# Reshaping a minibinder for a bacterial dehydrogenase domain

The target is a bacterial 3-hydroxyacyl-CoA dehydrogenase C-terminal domain-containing protein.

Target sequence: MRAVAFARQLKQEPVMVADGPGLVRARVVCCLINEAVSALMEGVASAEDIDKAMKLGTNYPYGPLEWADFIGLDTVLGILTGLFKEWGEDRYRPCPLLRHMVAARQLGRKTGQGFFSYNKAE

Starting binder: SAERRAIEAESRLLRRFMSGIEKQMAKLEAAGPSPKNRMDYKIDMRHYRLLAGMLRQNQRRLAAM

Every structure and outcome here is a computed prediction, not a laboratory measurement.

## 1. E3A/L50K

The starting binder is the first parent sequence. Its E3 makes no consistent contact, while L50 rests against target C31, L32, E35 and R91. Scored against the parent, this mutant has far worse predicted binding. No reliable placement emerges, plausibly because lysine puts a charge into a partly hydrophobic site.

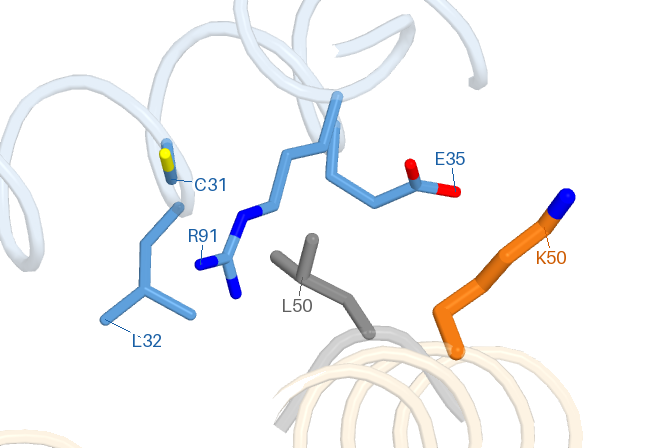
L50K beside target C31, L32, E35 and R91, with the old side chain gray, the new one orange and target residues blue. Each close-up shows one of several predicted models, with close polar atoms joined by dashes; a bond that most other predictions lack is treated as absent in the text.

## 2. E10I/L14F/R61S

Binder E10 forms a salt bridge with target R27, L14 meets V28, and R61 leans on W87. The takeaway is that predicted binding deteriorates sharply. The model cannot settle on a pose. Isoleucine cannot make the salt bridge, although any of these substitutions could contribute.

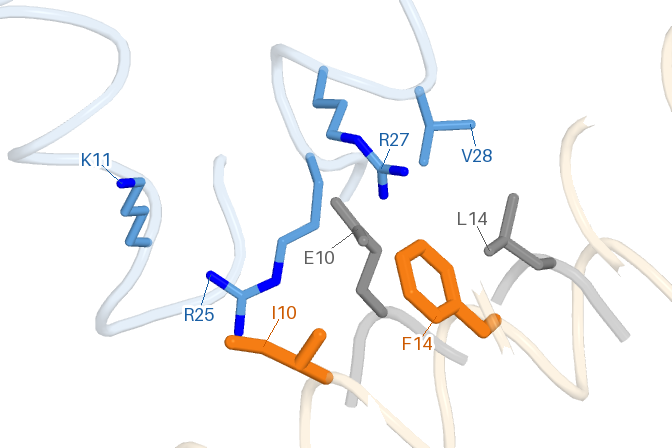
E10I/L14F, overlaid on the parent's pose, near target R25, R27 and V28.

## 3. L14W/F17M/R61L

Binder L14 and F17 share target V28, F17 also reaches L32 and Y60, and R61 touches W87. This mutant is predicted to bind far less tightly than the parent. W14 and L61 keep their partners, but M17 trades V28 and L32 for T58, and binder H47 loses its hydrogen bond to the target's L32 backbone. The hydrophobic center probably fits less well.

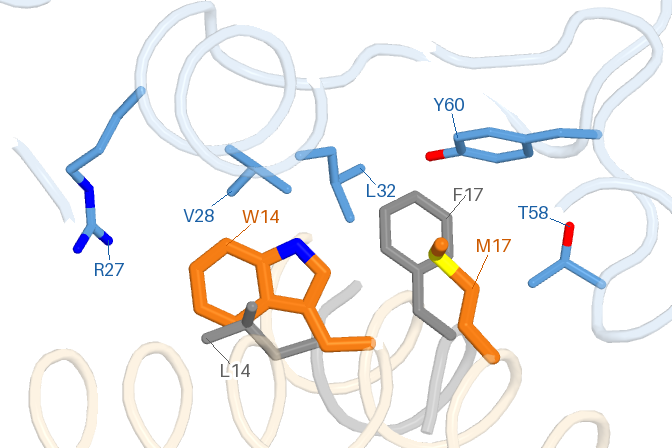
F17M/L14W among target V28, L32, T58 and Y60.

## 4. L13Q/I21F/Q57E

Binder L13 touches target V24 and V28, I21 grazes target M54 and G57, and Q57 hydrogen-bonds to R27, R91 and Y92. Compared with the parent, predicted binding is better, and this mutant becomes the parent sequence.

Q13 hydrogen-bonds to the target backbone at L23 and R25, and the larger F21 covers target M54, G57 and T58. E57 forms salt bridges with R27 and R91, which likely offset repulsion from nearby E89. Any of these gains may be responsible.

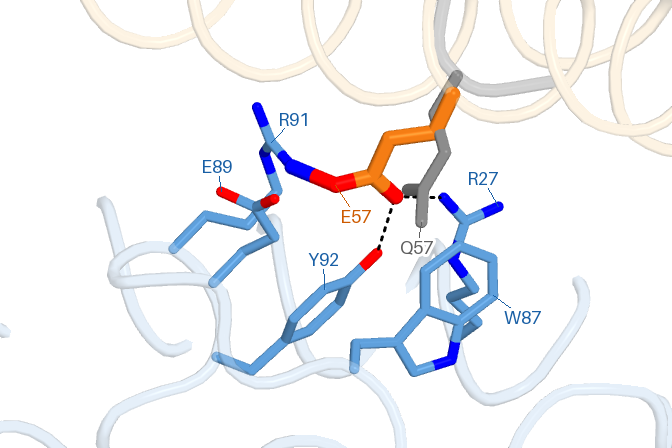
Q57E among target R27, E89, R91 and Y92.

## 5. E10Q/D40E

Binder E10 pairs with target R27, while D40 only brushes A53. Here, predicted binding falls steeply, and no dependable complex forms. Glutamine keeps roughly glutamate's shape without its charge, suggesting that the charge matters, though D40E may share the blame.

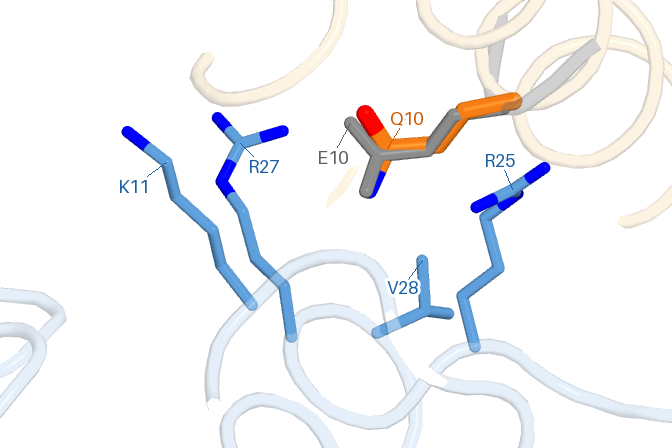
E10Q, overlaid on the parent's pose, near target R25, R27 and V28.

## 6. E10W/L50H/M54W

Binder E10, L50 and M54 line the target helix running from R27 to E35. The mutant is expected to bind much more weakly than the parent. Its position is uncertain, perhaps because the new rings crowd this helix while the salt bridge disappears.

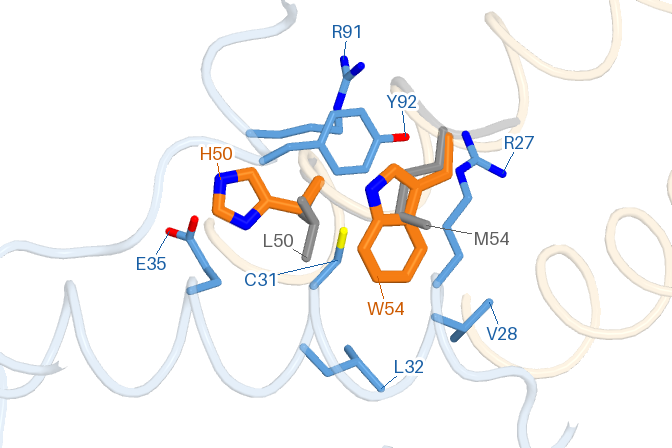
M54W/L50H, overlaid on the parent's pose, beside target R27, V28, C31 and L32.

## 7. E10W/M39Y

Binder E10 contacts target R25, R27 and V28, and M39 lies against A45 and D49. Against the parent, computed binding is judged far worse. Again there is no trustworthy pose. Losing the acid is a recurring suspect, but tyrosine's effect cannot be separated from it.

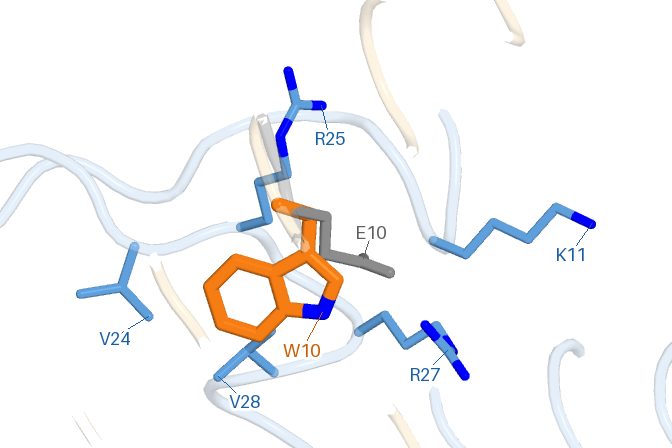
E10W, overlaid on the parent's pose, near target V24, R25 and R27.

## 8. G53Q/R61S

Binder G53 skims target R91, and R61 rests on W87. The upshot is that predicted binding declines. Q53 now lies against R91, binder M54 loses that contact, and S61 has no regular partner. Glutamine may displace a useful contact, or serine may leave too little surface.

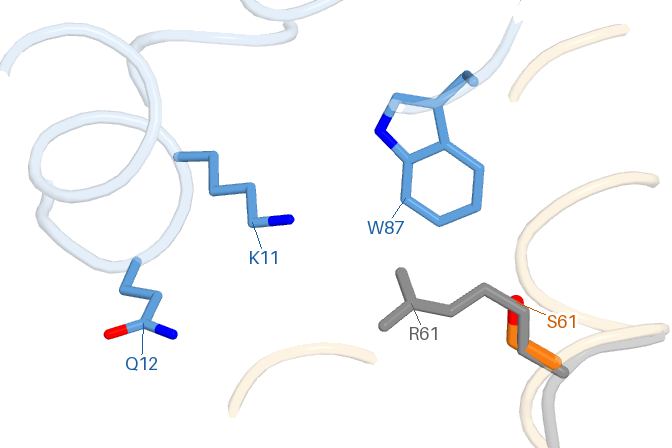
R61S near target K11, Q12 and W87.

## 9. E10L/E57D

Both binder glutamates pair with target R27, and E57 also pairs with R91. The mutant is modelled as binding far less tightly than the parent, with no convincing pose. Leucine removes one charge and aspartate shortens the other's reach, so both ion pairings may suffer.

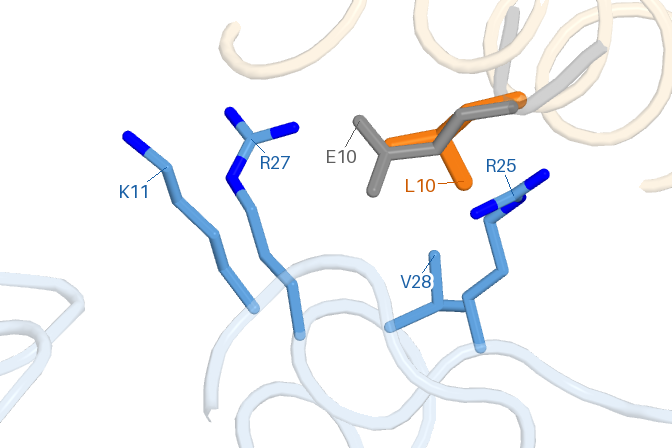
E10L, overlaid on the parent's pose, near target R25, R27 and V28.

## 10. F17L/Q24Y/R61K

Binder F17 spans target V24, V28, L32, T58 and Y60, while Q24 touches L56 and R61 touches W87. Predicted binding comes out far worse than the parent's. The binder shifts pose: L17 meets target L23, Y60 and P61, Y24 moves to L23 and R25, and K61 finds no lasting partner. A smaller residue at 17 may anchor the original arrangement poorly.

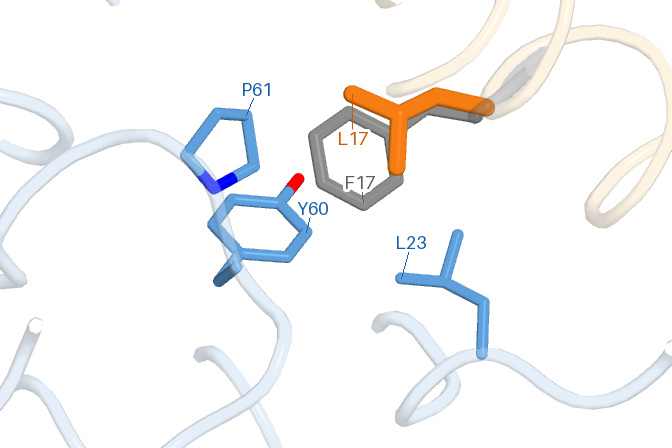
F17L near target L23, Y60 and P61, with the old binder overlaid on the new pose.

## 11. F17Y/M54S

Binder F17 and M54 flank target V28, with M54 also touching R27, C31 and R91. In short, predicted binding drops sharply. Y17 hydrogen-bonds to the target's P21 backbone but leaves V24, V28 and L32, and S54 scarcely reaches the surface. Both substitutions seem to give up hydrophobic contact.

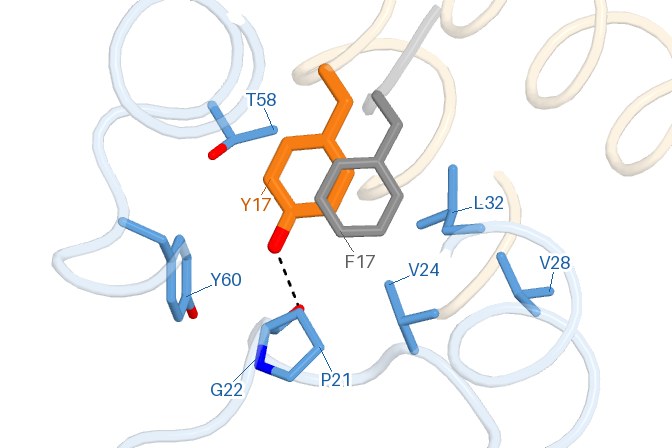
F17Y among target P21, V24, V28, L32 and T58.

## 12. G20S/E57F

Binder G20 sits lightly against target G57, while E57 bridges R27 and R91. This mutant is predicted to hold the target far more loosely than the parent does. It cannot be placed reliably. Phenylalanine offers the arginines no countercharge, and serine might also crowd a close approach.

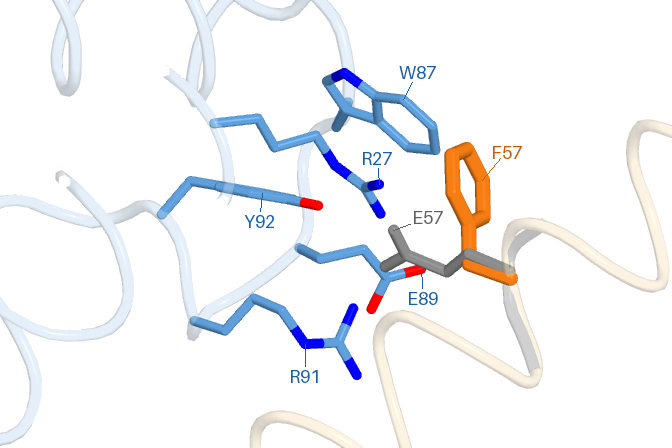
E57F, overlaid on the parent's pose, among target R27, R91 and Y92.

## 13. M54L/R61M

Binder M54 contacts target R27, V28, C31 and R91, and R61 contacts W87. Measured against the parent in the model, binding is better, so both substitutions enter the parent sequence.

L54 keeps V28, C31 and R91, and its backbone hydrogen-bonds to target R27. Binder E10 gains a salt bridge with R25, while Q13 loses its backbone bonds. M61 only grazes R27, so the W87 contact appears dispensable. Leucine may fit more snugly, or removing a positive charge near the target's arginines may help.

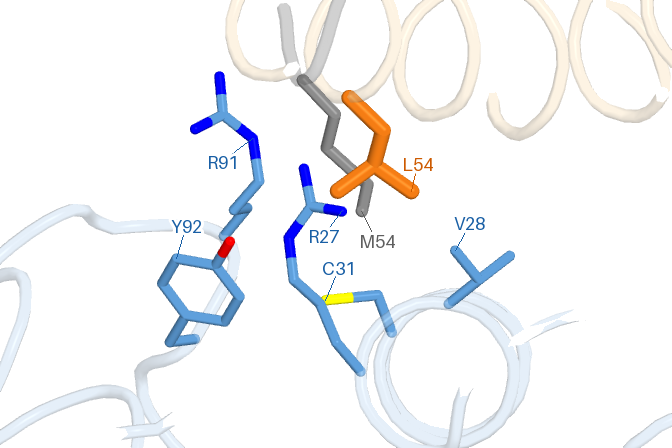
M54L beside target R27, V28, C31 and R91.

## 14. I7V/Q24H

Binder I7 brushes target R25, and Q24 lies against L56. The result is that predicted binding holds steady, and the parent stays. V7 and H24 keep the same contacts, suggesting that these edge positions tolerate modest changes.

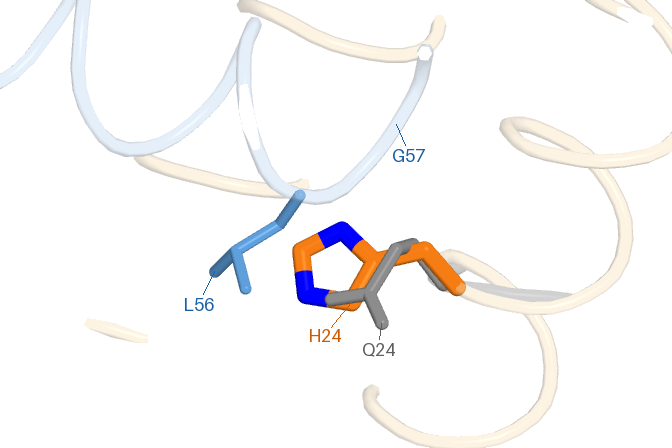
Q24H beside target L56 and G57.

## 15. F17W/D44Y

Binder F17 now touches target V24, T58 and Y60, while D44 hardly reaches A53. The mutant is predicted to bind more tightly and becomes the parent sequence.

W17 keeps V24 and T58 and reaches L32 in place of Y60. Y44 covers target A53 and G57 and hydrogen-bonds to the A53 backbone. Both large rings probably fill available space, though their contributions are not separated.

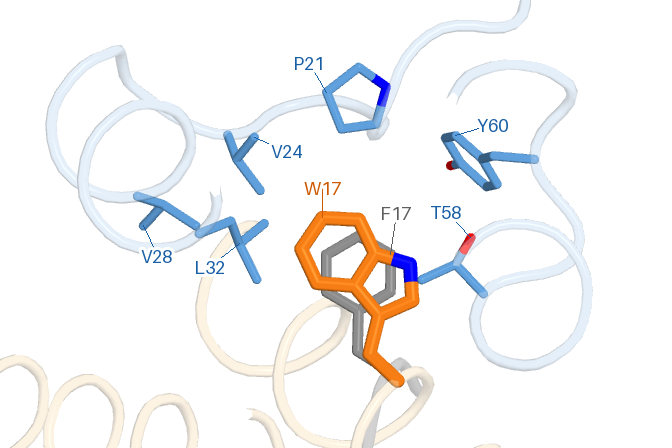
F17W among target V24, L32, T58 and Y60.

## 16. Q24F/Y44D/L54A

Binder Q24 touches target L56, Y44 covers A53 and G57, and L54 meets V28, C31 and R91. Set against the parent, predicted binding is far worse. No credible pose remains. Shrinking residues 44 and 54 likely strips contact from separate patches, while the role of F24 is unknown.

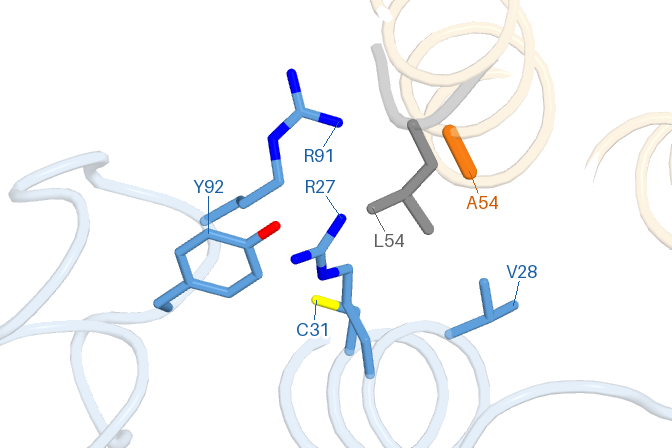
L54A beside target R27, V28, C31 and R91.

## 17. F21Y/R46Q

Binder F21 covers target M54, G57 and T58, while R46 forms salt bridges with E35 and E42 and hydrogen-bonds to S38. This time, predicted binding deteriorates greatly. Y21 keeps the same partners, but Q46 loses those polar bonds, and binder Y44 loses its bond to target A53. The missing charge is a likely cause, though the added hydroxyl could also hurt.

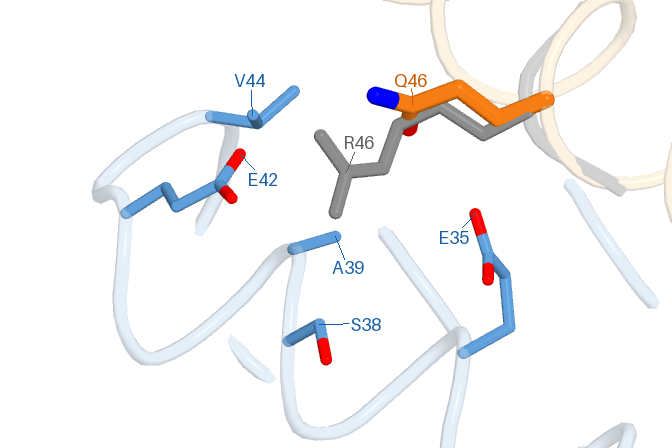
R46Q near target E35, S38, A39 and E42.

## 18. E10L/F21Y

Binder E10 pairs with target R25 and R27, and F21 lies over target M54, G57 and T58. The mutant is expected to bind far less tightly than the parent. L10 touches V24 and V28 but makes no salt bridges, and binder L54 loses its backbone bond to R27. Y21 again keeps its contacts, so these do not show whether it contributes to either decline.

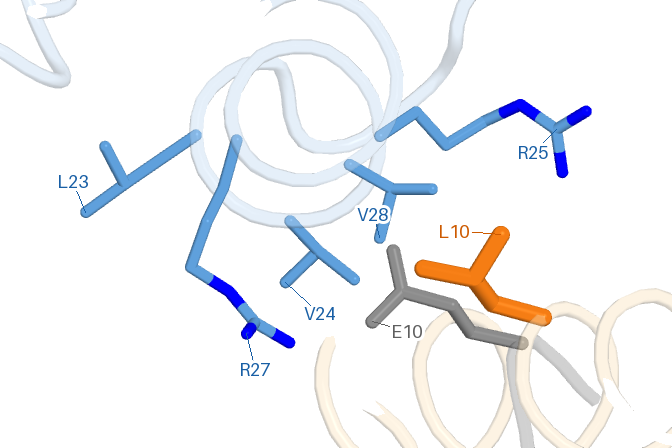
E10L near target V24, R25, R27 and V28.

## What this target wants

The best design is mutant 15, which carries L13Q/F17W/I21F/D44Y/M54L/Q57E/R61M. Its interface is confidently modelled, and its predicted binding is far better than the starting binder's.

Final binder: SAERRAIEAESRQLRRWMSGFEKQMAKLEAAGPSPKNRMDYKIYMRHYRLLAGLLRENQRMLAAM

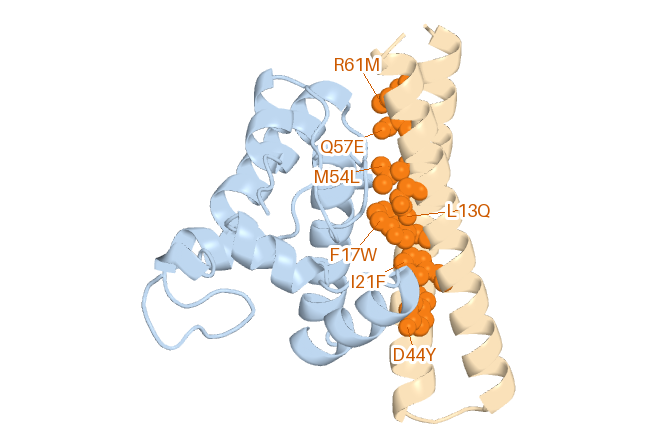
The final complex, with the target pale blue, the binder pale orange and side chains that differ from the start as orange spheres.

The predictions favor a hydrophobic center bordered by complementary charges. Binder W17, L50 and L54, supported by L14 and L51, cover target V24, V28, C31 and L32. Aromatic F21 and Y44 cover the target's A53 to T58 stretch, while H47 hydrogen-bonds to its backbone at L32 and A36. Glutamates at binder positions 10 and 57 face the target's R25, R27 and R91 cluster, and binder R46 answers target E35 and E42.

The predictions disfavor removing those charges, putting polar residues at 50, or placing very small ones at 54. Methionine, leucine or tyrosine at 17 and tyrosine at 21 also appear only in poorer mutants, whereas positions 7 and 24 accept modest changes. Since every mutant combines substitutions, each of these preferences remains an inference.